# Nanobody substitutions against the antiterminator Rof

The target is Rof, a transcriptional antiterminator from Gammaproteobacteria: MTDYRPISCALYSRYEVAILHRTPLRVRWRAADGVTHVETLTPEDLVTRDGEEFLVGHNGAGESRCLRLDRVATVPADAQASPA

The starting nanobody, numbered sequentially along the chain: QVQLVESGGGLVQAGGSLRLSCAASGFTSSDRDTHWYRQAPGKEREWVAAILDAAGDTHYADSVKGRFTISRDNAKNTVYLQMNSLKPEDTAVYYCNVYEWGDDLRPYNYWGQGTQVTVSS

Predicted structure:
């Protein structure tokens, strides 16, 4: 049983648009080892596996990222809604 | 119970300064990101600035960059927004928004009730 909590449809759509336009996202997330990451991510895809949804992309150093959508926040540049 | 209380709003002449405070209580983690948003009458809520985690990584909307400074006083558990060179278009209700990062690696989102800032020409 997963503890994943789906994000809002509006936020999911914002990720879809960002992927389509390859709009870089400033993301904040905490790894399982306790390390905090704040980085710019080029979004590539949204994937679903085992009832969980993930943002796939790479950072400026070329490192791959696969971030569970309920475990990441974005820093909006011109957001009209709260970050998730 | 988590509480966020904004203060420091008021009426100020254009070109003036105000400092907003967001006092936090009831949080269980120091791993927190604080944002300021504002909403003018008839307009959508607009993001203003953020301070991410205790390391003090800061971000600003283009419309306030160079005029506003976000900072944190950990001893008082308070985040400040120093607003300089205020313009009438800065008139809005300013909201404090906090994300608390839990052991489940999820951000939990909290909002204050807002403080009014009015900048007269």
């Amino acid at each position: 049983m997963t503890d994943y909590r789906p994000i809002s449809c509006a936020l999911y759509s914002r990720y879809e648009v960002a992927i389509l336009h390859r709009t870089p996202l400033r993301v904040r997330w905490r790894a399982a080892d306790g390390v905090t990451h704040v980085e710019t991510l080029t979004p590539e895809d949204l994937v679903t596996r085992d009832g969980e949804e993930f943002l796939v992309g790479h950072n400026g150093a070329g490192e791959s990222r696969c971030l569970r959508l309920d475990r990441v926040a974005t820093v909006p540049a011109d957001a009209q809604a709260s970050p998730a | 119970q988590v509480q966020l209380v904004e203060s420091g709003g008021g009426l100020v002449q254009a070109g003036g300064s105000l400092r907003l405070s967001c006092a936090a209580s009831g949080f269980t983690s120091s791993d927190r990101d604080t944002h300021w948003y504002r909403q003018a009458p008839g307009k959508e809520r607009e993001w203003v600035a953020a301070i991410l985690d205790a390391a003090g990584d800061t971000h600003y909307a283009d419309s306030v960059k160079g005029r506003f400074t976000i900072s944190r006083d950990n001893a008082k558990n308070t985040v400040y927004l120093q607003m300089n060179s205020l313009k009438p278009e800065d008139t809005a209700v300013y909201y404090c928004n906090v994300y608390e990062w839990g052991d489940d690696l999820r951000p939990y989102n909290y909002w204050g009730q807002g403080t009014q800032v009015t900048v007269s020409s």

Every structure and outcome here comes from a prediction model, with nothing measured in a lab.

## 1. Positions 104 and 106

We begin in CDR3, with D to G at position 104 and R to G at position 106. Predicted binding is far weaker. Originally, D104's backbone hydrogen-bonds to Rof's R71, while R106 salt-bridges Rof's D70 and hydrogen-bonds to the backbone of its D3. The mutant cannot be placed reliably; glycine removes the salt-bridging side chain and may loosen the loop. The starting design remains the current lead.

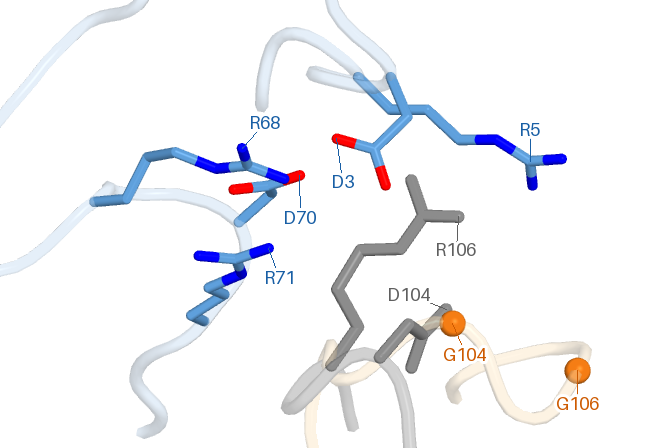
Positions 104 and 106 as glycine, overlaid on the earlier pose near Rof's D3, D70 and R71, with old side chains gray, new orange and target residues blue. Only one of the repeated predictions is pictured each time, with dashes for its possible hydrogen bonds; the text goes by what most predictions agree on, which may be fewer bonds.

## 2. Positions 99 and 106

Next come Y to V at position 99 and R to Q at position 106, both in CDR3. This mutant is inferior by the score. Neither residue at 99 holds onto the target. Q106 hydrogen-bonds to Rof's R5 and D70 but gives up the salt bridge and the D3 bond, so neutral bonding may not replace the charge pair.

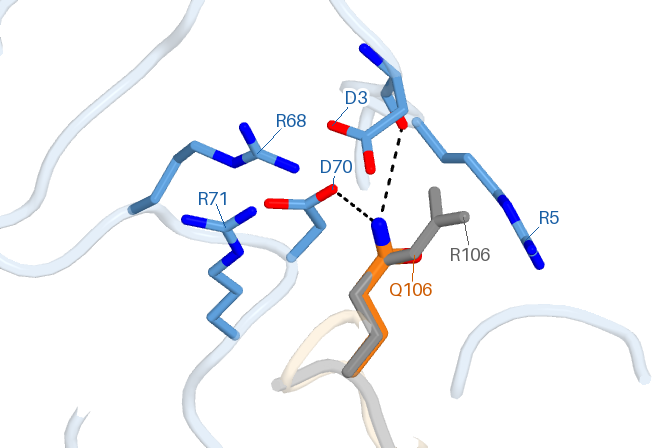
R to Q at position 106, near Rof's D3, R5 and D70.

## 3. Positions 31 and 33

In CDR1, D to N at position 31 and D to S at position 33 are predicted to impair binding severely. D31 has no lasting contact here, but D33 salt-bridges Rof's R28. The mutant's placement is uncertain; plausibly, this arginine-rich surface needs acidic partners.

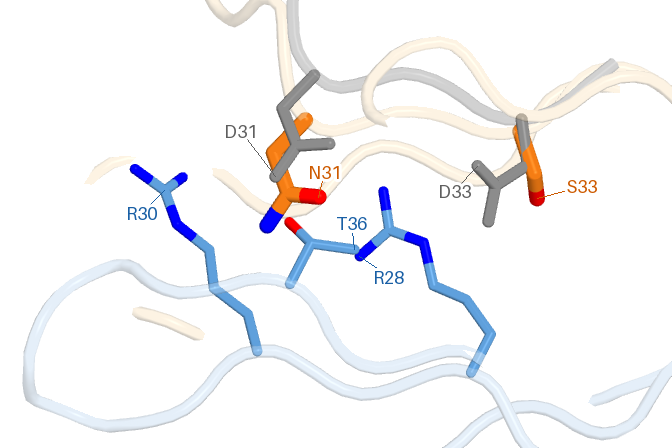
D to N at 31 and D to S at 33, overlaid on the earlier pose near Rof's R28 and R30.

## 4. Positions 55 and 109

With A to V at position 55 in CDR2 and N to F at position 109 in CDR3, predicted binding is stronger. Valine reaches Rof's V38, which alanine did not, and the nanobody's A54 now meets Rof's T36. N109 grazed Rof's S82 and P83, while F109 finds no consistent partner. Added nonpolar contact may help, though neither substitution is tested alone. Both enter the current lead.

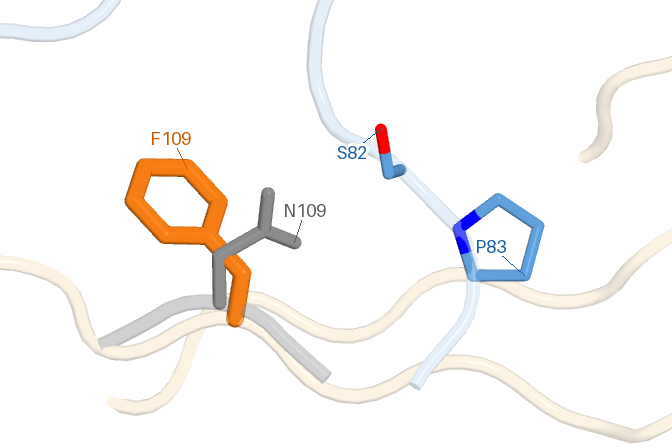
N to F at position 109, near Rof's S82 and P83.

## 5. Positions 57, 99 and 101

Now take D to A at position 57, Y to R at position 99 and W to P at position 101. The mutant is far inferior by the score, and its docking is unresolved. In the current lead, D57 only brushes Rof's V38, and Y99 lies against its A73 and A77. W101 spans Rof's R28, W29 and R71 through A73, a surface proline probably cannot cover.

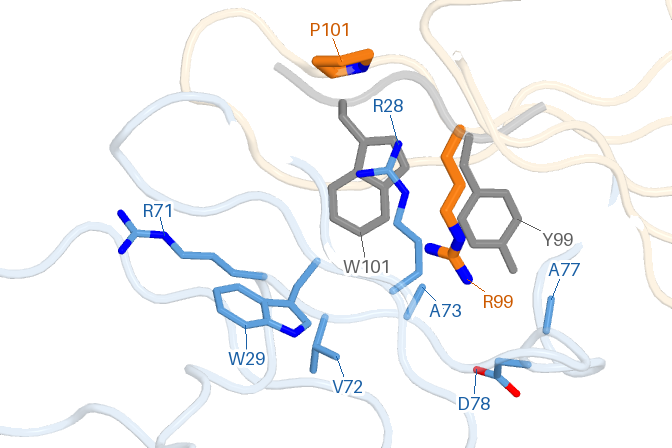
W to P at 101 and Y to R at 99, overlaid on the earlier pose near Rof's W29, A73 and A77.

## 6. Positions 31 and 105

Pairing D to N at position 31 with L to F at position 105 makes predicted binding much weaker. In the current lead, D31 salt-bridges Rof's R28 and R30; asparagine keeps only a hydrogen bond to R28. Phenylalanine touches the same target residues as leucine, so the lost charge is the likelier cause.

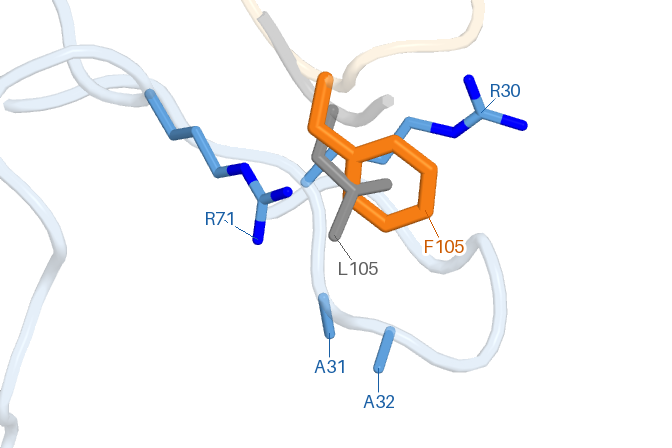
L to F at position 105, near Rof's R30, A31, A32 and R71.

## 7. Positions 52 and 105

L to Y at position 52 in CDR2, with L to R at position 105 in CDR3, is predicted to improve binding. Tyrosine keeps leucine's contact with Rof's V38 and adds its R26 and R28; aromatic rings can stack against arginines. R105 still lies along Rof's A31, A32 and R71 and adds a hydrogen bond to its R30 backbone, perhaps offsetting repulsion from R71. This mutant becomes the current lead.

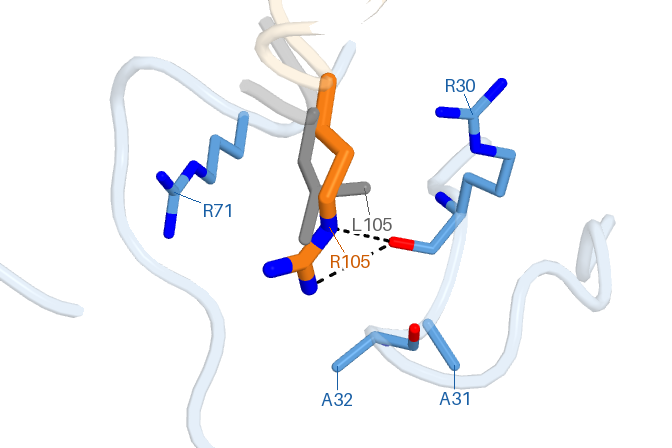
L to R at position 105, near Rof's R30, A31, A32 and R71.

## 8. Positions 52 and 104

After Y to H at position 52 and D to N at position 104, predicted binding is far weaker. No dependable binding mode emerges. The smaller ring may cover Rof's R26, R28 and V38 less well. D104 bonds to Rof's R71 through its backbone, which asparagine shares, so that contact explains little.

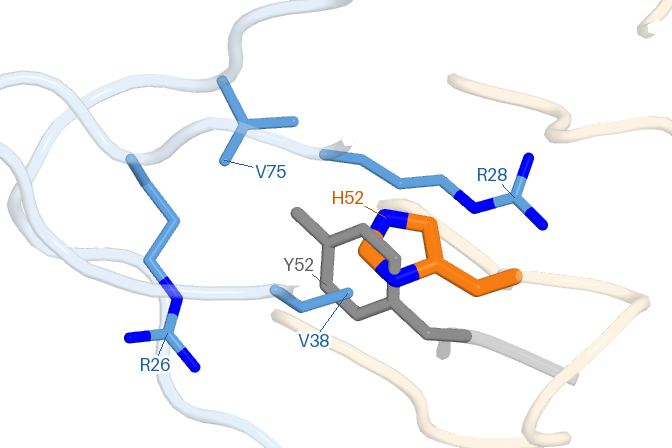
Y to H at position 52, near Rof's R26, R28 and V38.

## 9. Positions 32, 59 and 99

Here we have R to I at position 32, H to E at position 59 and Y to Q at position 99. The mutant is superior by the score. In CDR2, glutamate turns histidine's hydrogen bond with Rof's R26 into a salt bridge, a plausible contributor. Position 32 stays off the target, and Q99 makes lighter contact than tyrosine did. The nanobody's H35 and Y37 also gain contacts along Rof's V75 to A77. All three substitutions join the current lead.

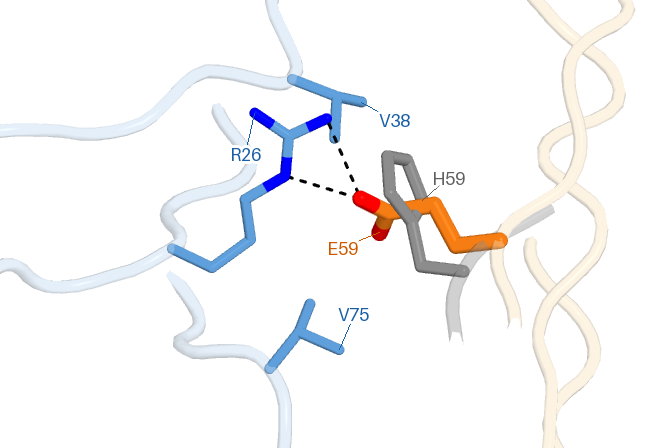
H to E at position 59, near Rof's R26.

## 10. Positions 55 and 99

V to T at position 55 and Q to P at position 99 are predicted to impair binding greatly, leaving the complex poorly defined. V55 rests against Rof's T36, and Q99 skims its A73 and A77. Threonine makes a nonpolar contact more polar, and proline may distort the base of CDR3.

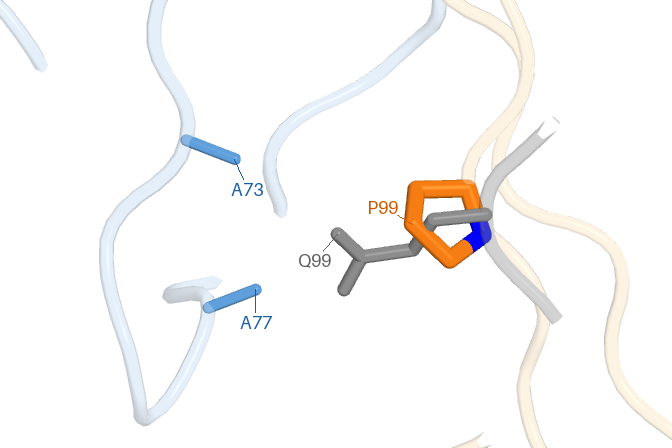
Q to P at position 99, overlaid on the earlier pose near Rof's A73 and A77.

## 11. Positions 54 and 101

For A to L at position 54 with W to L at position 101, predicted binding is much weaker. L54 hardly reaches Rof's T36, where alanine sat snugly. L101 keeps Rof's R28 and W29 and picks up R30, but loses R71 through A73. Leucine seems too small to join both target segments.

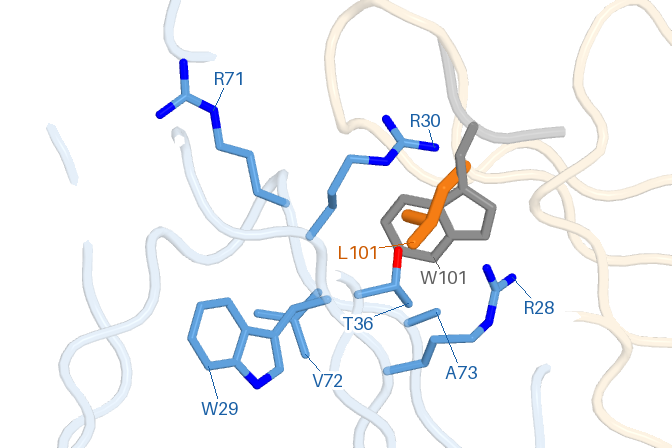
W to L at position 101, near Rof's R28 to R30 and R71 to A73.

## 12. Positions 54 and 107

The mutant with A to W at position 54 and P to T at position 107 is far inferior by the score. Tryptophan moves from Rof's T36 to its V38, which the nanobody's Y52 loses, suggesting crowding. T107 gains a backbone hydrogen bond with Rof's D70, which proline only brushed, but may leave CDR3 more flexible.

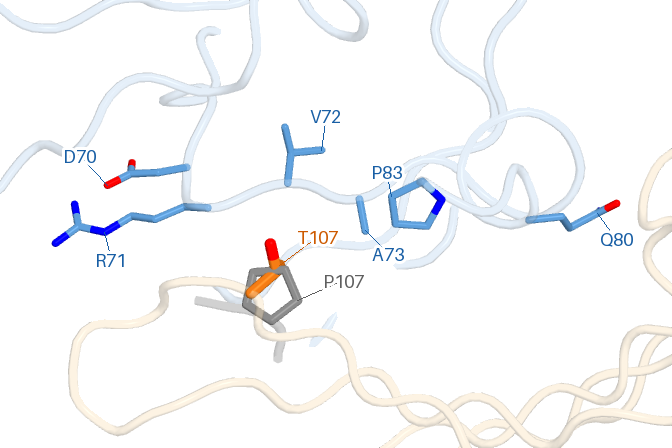
P to T at position 107, near Rof's D70, R71 and V72.

## 13. Positions 31 and 102

Consider D to Y at position 31 and G to D at position 102. Together they are predicted to impair binding sharply. Tyrosine leans on Rof's R30 and T36 but forfeits the salt bridges to R28 and R30. D102 keeps glycine's backbone bond to Rof's R30, so suspicion again falls on the missing charge at 31.

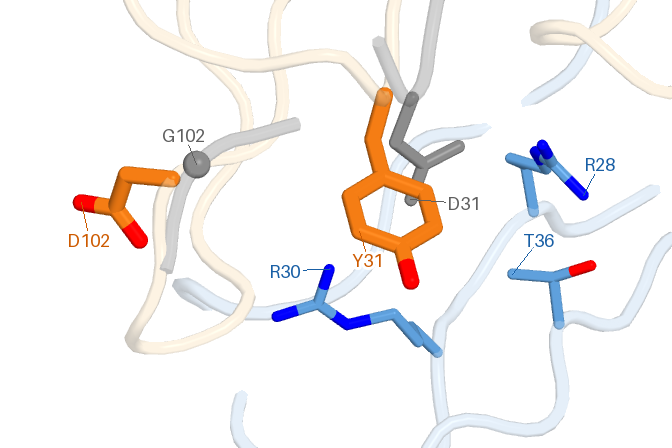
D to Y at 31 and G to D at 102, near Rof's R28, R30 and T36.

## 14. Positions 102, 106 and 109

With G to E at position 102, R to K at position 106 and F to L at position 109, predicted binding is far weaker. E102 loses the backbone bond to Rof's R30, and K106 salt-bridges Rof's D78 instead of D70. Leucine gives up the contacts F109 now makes with Rof's A77, Q80 and A81. CDR3 appears to shift, and any of the three could be responsible.

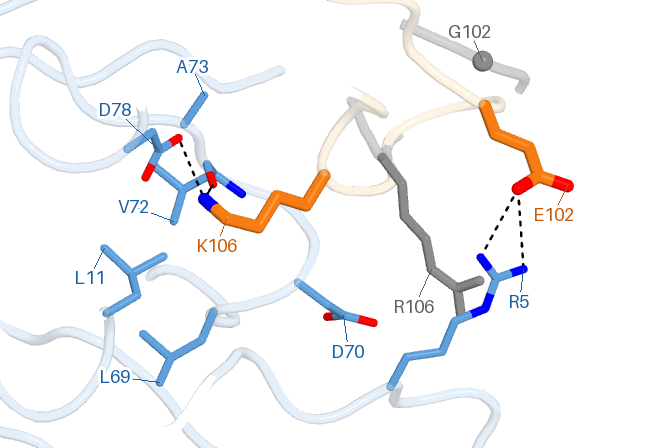
R to K at 106 and G to E at 102, with Rof's D70, V72 and D78.

## 15. Positions 54 and 105

A to G at position 54, alongside R to M at position 105, gives a mutant that is inferior by the score. Glycine lacks the methyl group and loses Rof's T36. Methionine touches only Rof's R71, abandoning R30 through A32. Removing the like-charge pairing apparently does not repay these losses.

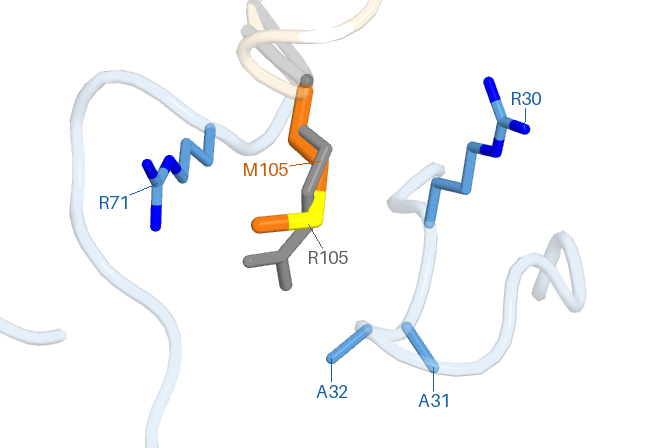
R to M at position 105, near Rof's R30 to A32 and R71.

## 16. Positions 33, 105 and 106

Combine D to S at position 33, R to I at position 105 and R to S at position 106, and predicted binding is much weaker. The model cannot settle on an arrangement. These side chains cannot supply the salt bridges to Rof's R28 and D70 or the hydrogen bond to its R30 backbone, which probably matters.

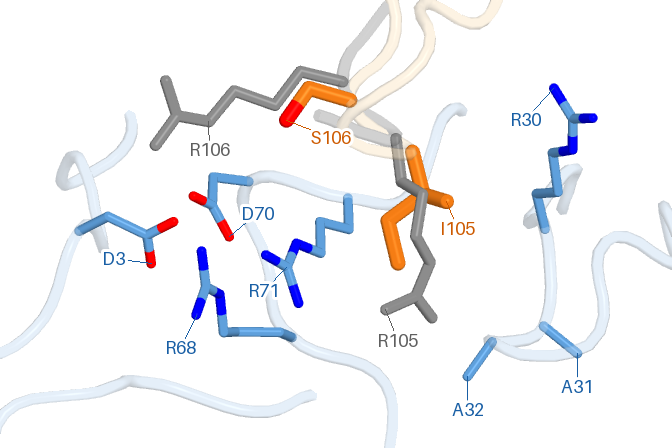
R to I at 105 and R to S at 106, near Rof's D3, R30, D70 and R71.

## 17. Positions 59 and 107

E to D at position 59 and P to T at position 107 are predicted to impair binding heavily. The shorter acid still salt-bridges Rof's R26 but no longer lies against it. Like proline, T107 only grazes Rof's D70, and the nanobody's Y37 loses Rof's P76. These modest changes do not fully explain so large a drop.

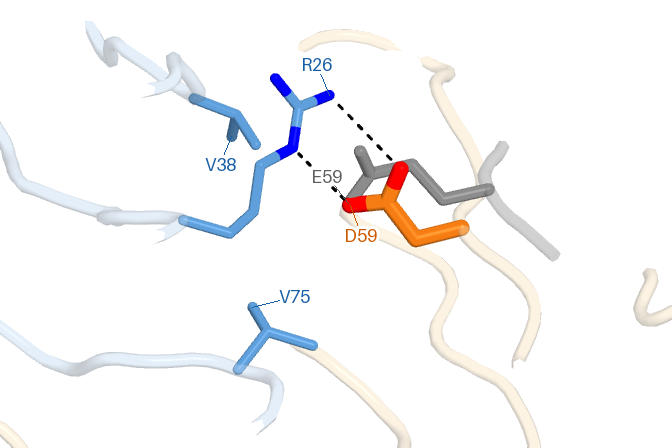
E to D at position 59, near Rof's R26.

## What Rof wants from a binder

The best design is mutant 9, which also carries the substitutions of mutants 4 and 7. It is far superior to the start by the score, and its interface is confidently predicted.

Final sequence: QVQLVESGGGLVQAGGSLRLSCAASGFTSSDIDTHWYRQAPGKEREWVAAIYDAVGDTEYADSVKGRFTISRDNAKNTVYLQMNSLKPEDTAVYYCNVQEWGDDRRPYFYWGQGTQVTVSS

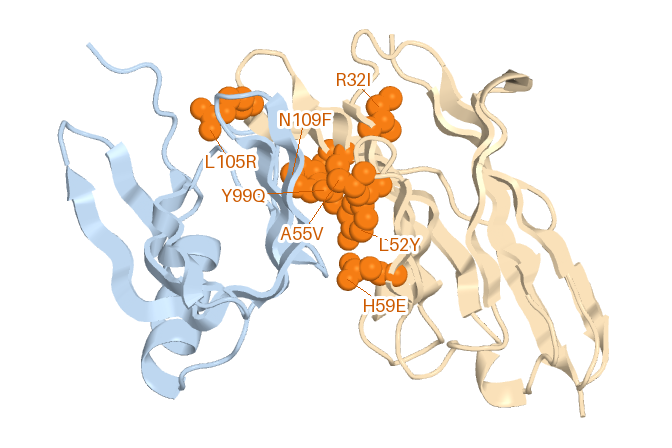
The final complex, with Rof pale blue, the nanobody pale orange and side chains that differ from the start as orange spheres.

Substitutions always came in groups, so preferences at single positions are inferences. The predictions favor acids facing Rof's arginines: D31 against R28 and R30, D33 against R28, and E59 against R26.

In CDR3, they favor a broad aromatic at 101 joining two target segments, and arginines at 105 and 106, reaching Rof's R30 backbone and D70 respectively. The backbones of G102 and D104 add hydrogen bonds.

Around this core, the favored design places Y52 over Rof's R28 and V38, and small nonpolar A54 and V55 against its T36. The nanobody's H35, Y37, W47 and F109 cover Rof's stretch from V75 to A81.

The predictions argue against neutralizing the CDR1 acids, shrinking W101, or replacing R106, even with lysine. They also disfavor bulk at 54, proline at 99 and threonine in place of P107.